Engineer: The target is the UPF0122 protein VUQ09_04115: MQLEKTLKMNMLFDFYGELLTNKQQDYLHYYYREDYSLGEIAEQTGVTRQAVFDNIRRSEALLNDYEQSLQLYKKNKERQQKMNQLRTYIDKHYDQDQTLQALVRALK

The starting design is an antibody Fv: VH: QVQLVQSGAEVKKPGASVKVSCKAFGYTFTESFIHWVRQAPGQGLEWVGWINPYDGVTHYAQKFQGRVTMTRDTSISTAYMELSRLRSDDTAVYYCARHPLKSGQTIESWGQGTMVTVSS VL: DIQMTQSPSSVSASVGDRVTIACQASQKIDSYLNWYQQRPGKAPQLLIYKASSLQSGVPSRFSGSGSGTDFTLTINSLQPEDFATYYCQQTWDDPFTFGGGTKLEIK

Here is the predicted structure of the unmutated complex.
């Protein structure tokens, strides 16, 4: 499971995870947040490895579908890029303005 | 505040269909499931199904499969439950209920109920 | 589907009594179980979510416990307003099924 996919799935889970069932949320949490293998989840929950895989695949598809319609991940990524550009410009051109530097540091 | 307002009571004959509406207020309609639960007079709660208003995906209890259809209109924040081929034992109060999906939350907001009476 | 079995189906008790109501799931549901109170002629109201968490505004005399398949609702020091019917519901996996209910009656 590739680093970029894992980072995206974790972000999508943050945005949309509450739209999933508790079973789906727990399986994704173990898999993506606790780094459990499919086999470890299967042992813990008393189901087959294939059942865990199928549930996770379906949950991932749902998260992608929610993002395709709502685009919270895309909008968040664009906002962070603009914030980074702003910070860089202020650091370069207004480094002696302590008030402005403090305001930029307070931005989240 | 969160409120679910249901359509009025219905009297139907066997074989007919009924469609109950549930209009949502005070929250973002597509961010919560809507459950439908019924209660026959003097009986317990029976889960009928749920709809995810975001994508219209539904899941029905096996007993109702083939007779129930749940839909929604996101433009007016309204969920619907239609039950066809009515029988006398479908006489019940039908509730809609909101399932907020915040961590640790579940069904906490119920509509006032809609009485559906099926008699010849 | 996950079947929820409640016991007893009814119980008679007096104001001030301590009452326990049991709910059993046909398969493991972790702690994803709710308790509801329904007064005659009213919609159900959430009391307890996730087995043991008290819903805002619910008196502390209500408590829930259990995990896995076996769950209990306890009412300490019954009050007149507590005479109602109580339902459990699993929220682990769809369909989200209810128990058969327990009617709590005044003795």
């Amino acid at each position: 499971m590739q680093l970029e996919k894992t980072l995206k799935m974790n972000m999508l889970f943050d945005f949309y995870g509450e739209l999933l069932t508790n079973k789906q949320q727990d399986y994704l949490h173990y898999y993506y947040r606790e780094d459990y293998s499919l086999g470890e989840i299967a042992e813990q929950t008393g189901v087959t490895r294939q059942a865990v895989f199928d549930n996770i695949r379906r949950s991932e598809a749902l998260l992608n579908d929610y993002e395709q319609s709502l685009q919270l991940y895309k909008k968040n990524k664009e906002r962070q890029q603009k914030m980074n550009q702003l910070r860089t410009y202020i650091d370069k051109h207004y480094d002696q303005d302590q008030t402005l530097q403090a305001l930029v540091r307070a931005l989240k | 505040q969160v409120q679910l307002v249901q359509s009025g009571a219905e009297v139907k004959k066997p074989g007919a269909s009924v469609k109950v509406s549930c209009k949502a207020f005070g929250y973002t309609f597509t961010e919560s499931f809507i459950h439908w639960v019924r209660q026959a007079p003097g009986q317990g709660l029976e889960w009928v199904g749920w709809i995810n208003p975001y994508d219209g995906v539904t899941h029905y209890a096996q007993k109702f499969q083939g007779r129930v259809t749940m839909t929604r209109d996101t433009s007016i924040s309204t969920a619907y439950m239609e039950l066809s081929r009515l029988r006398s034992d479908d006489t019940a109060v039908y509730y809609c209920a909101r399932h907020p999906l915040k961590s640790g939350q579940t069904i906490e907001s119920w509509g006032q109920g809609t009485m559906v009476t099926v008699s010849s | 589907d996950i079947q929820m079995t409640q016991s007893p189906s009814s119980v008679s008790a007096s104001v001030g009594d301590r009452v326990t109501i049991a709910c059993q799931a046909s398969q493991k549901i972790d702690s994803y179980l709710n308790w509801y109170q329904q007064r005659p002629g009213k919609a159900p109201q959430l009391l307890i979510y996730k087995a043991s968490s008290l819903q805002s505004g619910v008196p502390s005399r209500f408590s829930g416990s259990g995990s896995g398949t076996d769950f209990t609702l306890t009412i300490n020091s019954l009050q007149p307003e507590d005479f109602a019917t109580y339902y459990c519901q699993q929220t682990w996996d769809d369909p989200f099924t209810f128990g058969g209910g327990t009617k709590l009656e005044i003795k």

Where do they meet?

Analyst: The structures are computed, and each outcome reflects a prediction about the interface rather than a measured affinity. Numbering is sequential along each chain; binder residues carry VH or VL, and all others are the target's. VH meets Glu18, Leu19, Tyr66, Ser69 and Leu70, while VL covers a polar stretch of helix at Asn22, Lys23 and Asp26.

Engineer: What does VL D94Q do in CDR-L3?

Analyst: Predicted affinity is lower. The aspartate only grazes Thr21, yet the glutamine variant cannot be placed reliably on the target. So faint a contact does not explain the drop.

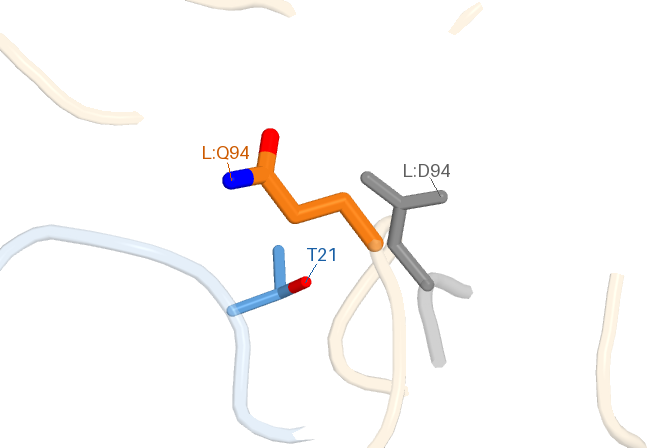
VL D94Q beside target Thr21, with the old side chain gray, the new one orange and the target's residues blue. Each close-up shows one of several predicted models, with close polar atoms joined by dashes; the text goes by what most predictions agree on, which may be fewer bonds.

Engineer: And VH L101T + VL W92D, in CDR-H3 and CDR-L3?

Analyst: The pair is predicted to be deleterious. VH Leu101 rests on Leu19, while VL Trp92 lies across Asn22, Lys23 and Asp26 and shares a main-chain hydrogen bond with Lys23. The variant's pose is uncertain. Both substitutions remove nonpolar surface, so either could be responsible.

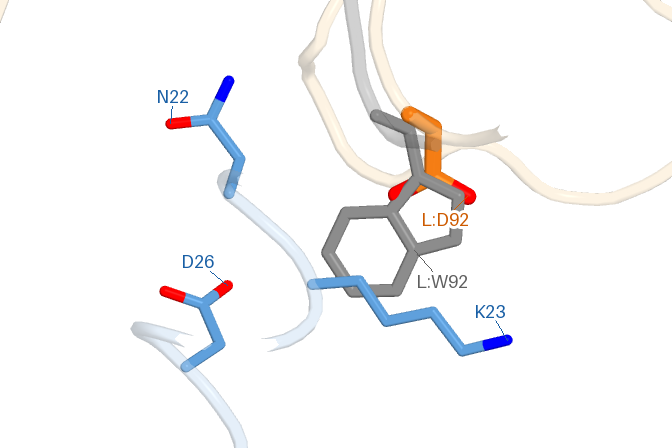
VL W92D, overlaid on the earlier design's pose, with target Asn22, Lys23 and Asp26.

Engineer: How does VL Y32K fare in CDR-L1?

Analyst: It lowers predicted affinity. The tyrosine sits against Asn22 and hydrogen-bonds to Asp26. Lysine could in principle pair with that acid, but no dependable pose emerges, suggesting that charge cannot replace the ring and its hydroxyl.

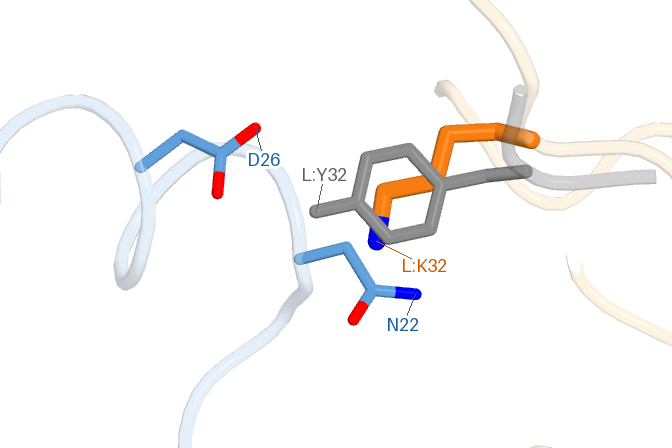
VL Y32K, overlaid on the earlier pose, with target Asn22 and Asp26.

Engineer: What about VL W92E?

Analyst: Predicted affinity is lower than for the start, and the binding mode is unclear. Glutamate gives up the broad ring covering Asn22, Lys23 and Asp26, and its charge may be unwelcome near Asp26.

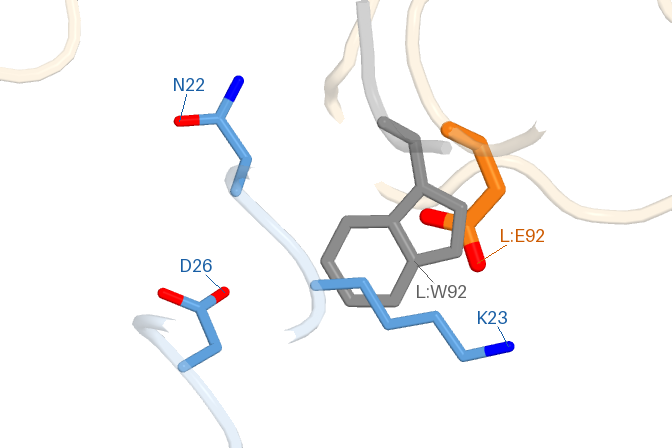
VL W92E, superimposed on the earlier pose, with target Asn22, Lys23 and Asp26.

Engineer: And VL W92D alone?

Analyst: This too is predicted to be deleterious, with no reliable placement. Neither acid stands in for tryptophan despite the nearby Lys23, so packing probably matters here. The substitution is costly without VH L101T, whose own effect remains unknown.

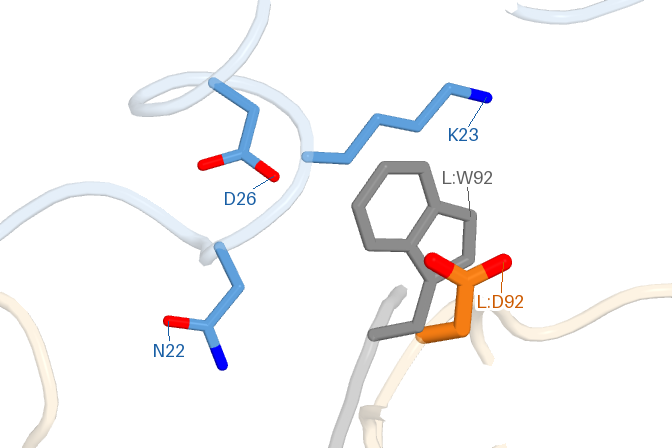
VL W92D, superimposed on the earlier pose, with target Asn22, Lys23 and Asp26.

Engineer: What happens with VH K102G in CDR-H3?

Analyst: Predicted affinity is higher, making this the best design so far. The lysine leans on Glu18 and hydrogen-bonds to it through its own backbone. Glycine keeps just the bond, and VL Trp92 now also reaches Tyr27. A smaller, more flexible residue may let the Fv settle more comfortably.

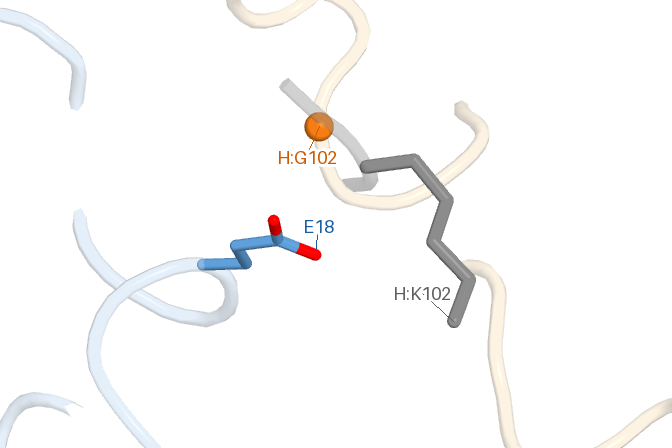
VH K102G beside target Glu18.

Engineer: With that carried forward, how about VH D55L, in CDR-H2, + VL W92D?

Analyst: Predicted affinity is far lower. Beforehand, VH Asp55 touches Tyr66 and VL Trp92 spans Asn22, Lys23, Asp26 and Tyr27; afterward, the contacts cannot be trusted. Losing the tryptophan probably contributes, given its earlier effect alone, but the leucine's share is unknown.

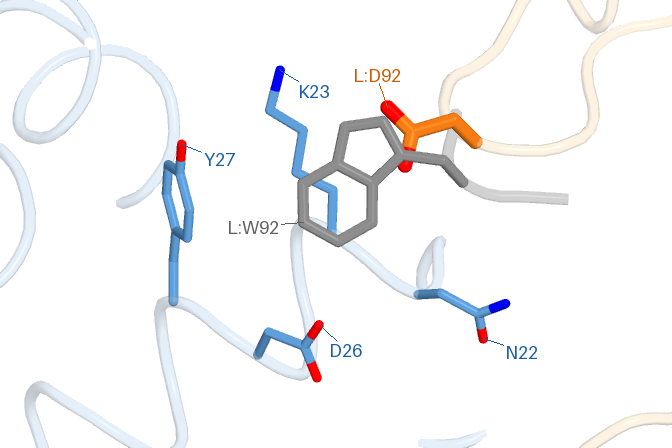
VL W92D with target Asn22, Lys23, Asp26 and Tyr27.

Engineer: What does VL D93G do in CDR-L3?

Analyst: It is predicted to be strongly deleterious. The aspartate lies against Lys23 and forms a salt bridge with it. Glycine has no side chain for either role, and the variant lacks a convincing pose. The missing charge pair is a likely cause, though a looser loop could contribute.

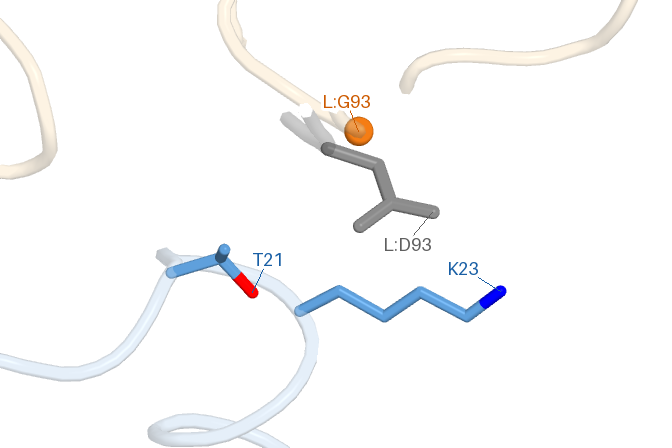
VL D93G, overlaid on the earlier pose, with target Thr21 and Lys23.

Engineer: And VH G104P, in CDR-H3, + VL Y32E?

Analyst: Predicted affinity is much lower, and the pose is unresolved. The backbone of VH Gly104 hydrogen-bonds to Asn22, while VL Tyr32 covers Asn22 and Asp26 and bonds to the latter. Proline restricts the backbone and lacks an amide hydrogen, and glutamate could repel Asp26. Either might account for the loss.

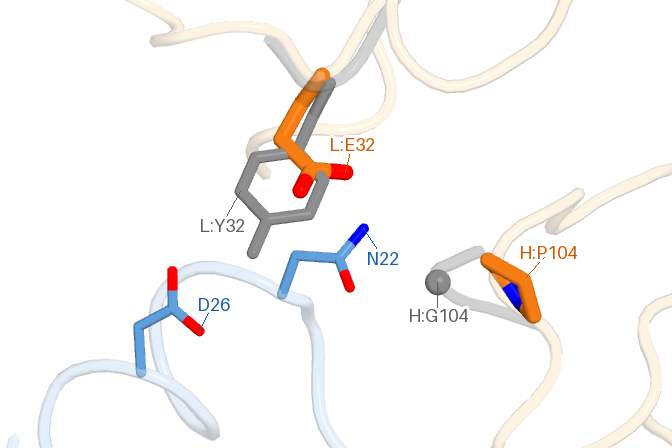
VH G104P + VL Y32E, overlaid on the earlier pose, with target Asn22 and Asp26.

Engineer: How about VL T91N in CDR-L3?

Analyst: It is predicted to be beneficial and joins VH K102G in the best design so far. Both threonine and asparagine hydrogen-bond to Asn22 through their backbone. Elsewhere, VL Asp94 settles against Thr21 while VH Leu101 leaves Leu19. That exchange does not clearly explain the gain.

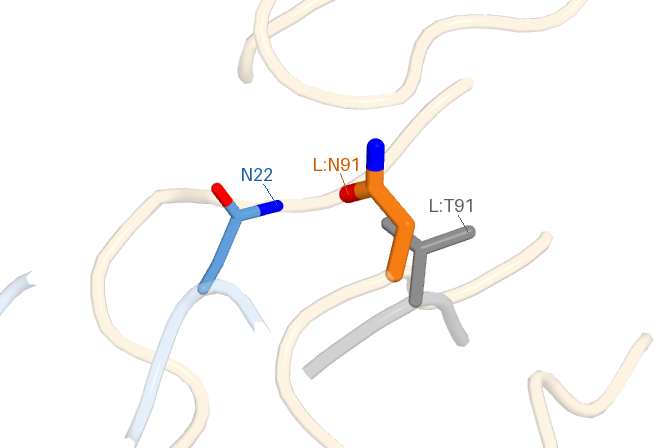
VL T91N beside target Asn22.

Engineer: What comes of VH Q105K in CDR-H3?

Analyst: The variant has lower predicted affinity. Glutamine hydrogen-bonds to the backbone of Glu18 and Leu20 and rests on Thr21, whereas lysine makes no lasting contact. An amide can both donate and accept hydrogen bonds, which probably suits this exposed main chain.

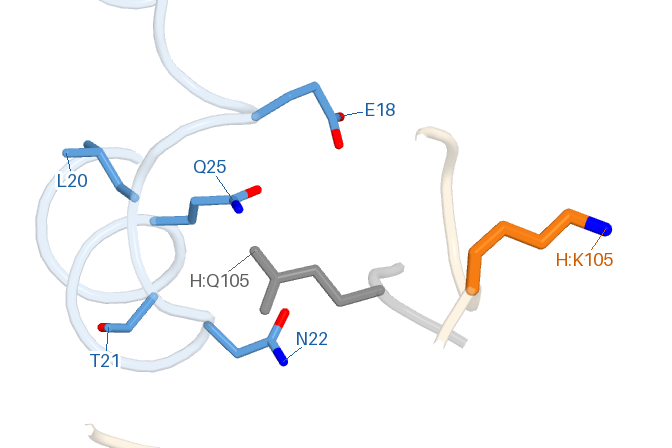
VH Q105K with target Glu18, Leu20, Thr21, Asn22 and Gln25.

Engineer: And VH D55W + VL D94R?

Analyst: Together they give higher predicted affinity, and both enter the best design so far. VH Asp55 at this stage touches Leu70; tryptophan spreads over Tyr16, Leu19, Leu70 and Leu72, a hydrophobic patch suited to a large ring. VL Arg94 keeps the aspartate's Thr21 contact and reaches the backbone of Leu19 with a hydrogen bond. VH His59 also gains a bond to Tyr66. Both substitutions look useful, but neither appears alone.

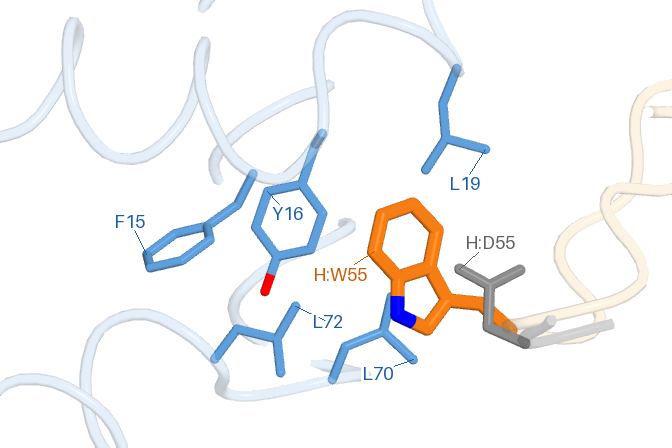
VH D55W with target Phe15, Tyr16, Leu19, Leu70 and Leu72.

Engineer: What about VH F33L, in CDR-H1, + VL R94Y?

Analyst: That combination is predicted to be deleterious. VH Phe33 lies on Glu18 and Leu19, where leucine finds no stable contact. VL Tyr94 keeps Thr21 but loses the bond to Leu19. VH Val57 also leaves Leu19, and hydrogen bonds from VH His59 to Tyr66 and VH Gly104 to Asn22 disappear. The cost cannot be assigned to one substitution.

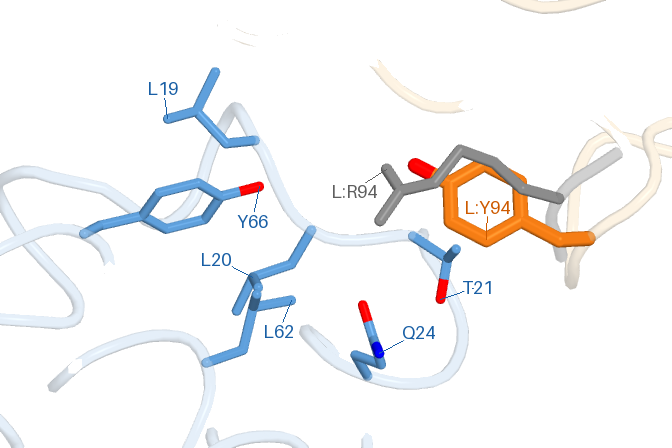
VL R94Y with target residues including Leu19, Thr21 and Tyr66.

Engineer: And VH F33N + VL R94F?

Analyst: Again, predicted affinity is lower. VH Asn33 only brushes Glu18, and VL Phe94 touches Thr21 without bonding to Leu19. New packing, of VH Trp50 on Leu19 and VL Phe96 on Thr21, apparently cannot offset this and the lost hydrogen bonds from VH Gly102 and VH Gln105 to Glu18 and from VH Gly104 to Asn22.

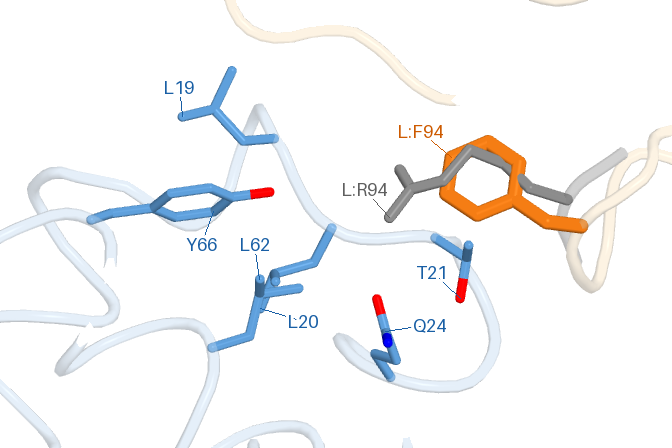
VL R94F with target residues including Leu19, Thr21 and Tyr66.

Engineer: How does VH W50M + VH G102D fare, in CDR-H2 and CDR-H3?

Analyst: Predicted affinity is far lower. VH Trp50 skims Glu18, Leu19 and Leu20, and the VH Gly102 backbone bonds to Glu18; neither replacement holds a contact. VH Phe33 loses its packing on Glu18, VH Gln105 its bond there, and VH Gly104 its bond to Asn22, although VL Phe96 gains Thr21. Repulsion between the new aspartate and Glu18 is plausible, as is a loss of support from the tryptophan.

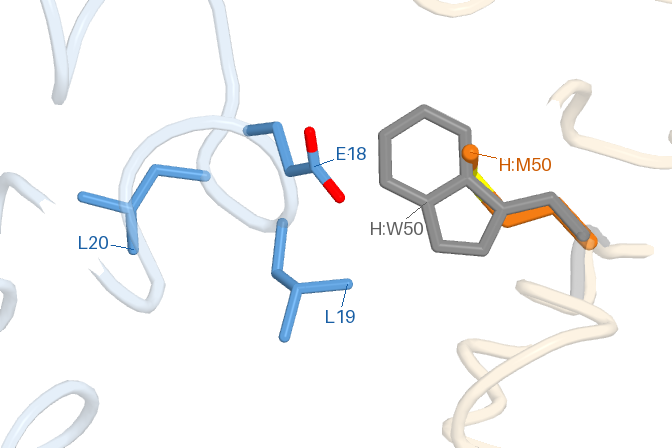
VH W50M with target Glu18, Leu19 and Leu20.

Engineer: What does VH N52F do in CDR-H2?

Analyst: It is predicted to be neutral, so asparagine stays. Both side chains sit against Leu19, and the larger ring finds no new partner.

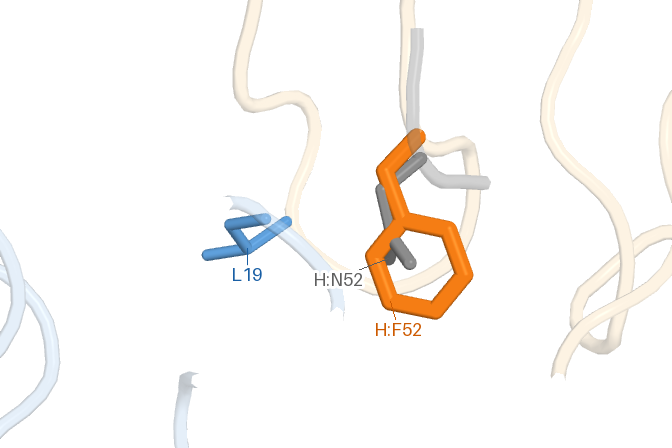
VH N52F beside target Leu19.

Engineer: Which design ranks highest overall?

Analyst: The one with VH D55W + VH K102G + VL T91N + VL D94R. Its predicted affinity is far higher than the start's, and its interface is modelled with confidence: VH: QVQLVQSGAEVKKPGASVKVSCKAFGYTFTESFIHWVRQAPGQGLEWVGWINPYWGVTHYAQKFQGRVTMTRDTSISTAYMELSRLRSDDTAVYYCARHPLGSGQTIESWGQGTMVTVSS VL: DIQMTQSPSSVSASVGDRVTIACQASQKIDSYLNWYQQRPGKAPQLLIYKASSLQSGVPSRFSGSGSGTDFTLTINSLQPEDFATYYCQQNWDRPFTFGGGTKLEIK

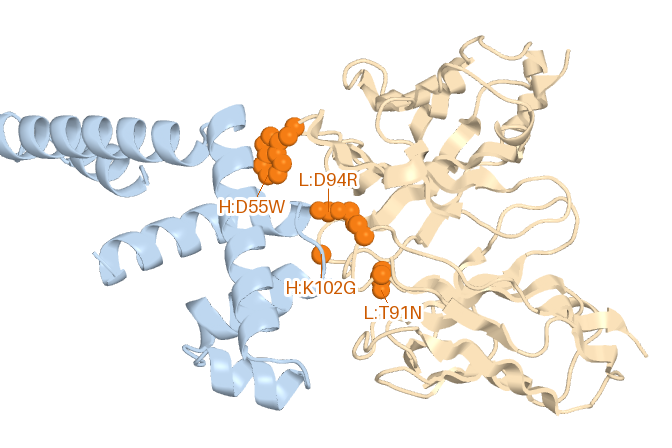
The final complex, with the target pale blue, the binder pale orange and side chains that differ from the start as orange spheres.

Engineer: What does this target want from a binder?

Analyst: Along the polar helix from Asn22 to Tyr27, the predictions favor aromatic cover from VL Tyr32 and VL Trp92, with an acid, VL Asp93, facing Lys23. They prefer asparagine to threonine at VL 91, for unclear reasons. From Glu18 to Asn22, they favor hydrogen bonds involving backbone, supplied by the small VH Gly102 and the amide of VH Gln105.

With evidence only from paired substitutions, they also favor the large VH Trp55 on the hydrophobic patch, the long donor VL Arg94 reaching Leu19, the rings of VH Phe33 and VH Trp50, and the flexible VH Gly104. VH 52 accepts asparagine or phenylalanine.

The predictions argue against acids at VL 92, glycine at VL 93, glutamine at VL 94, and lysine at VL 32, VH 102 or VH 105. An opposite charge nearby on the target is not reason enough to give up a well-placed ring or hydrogen bond.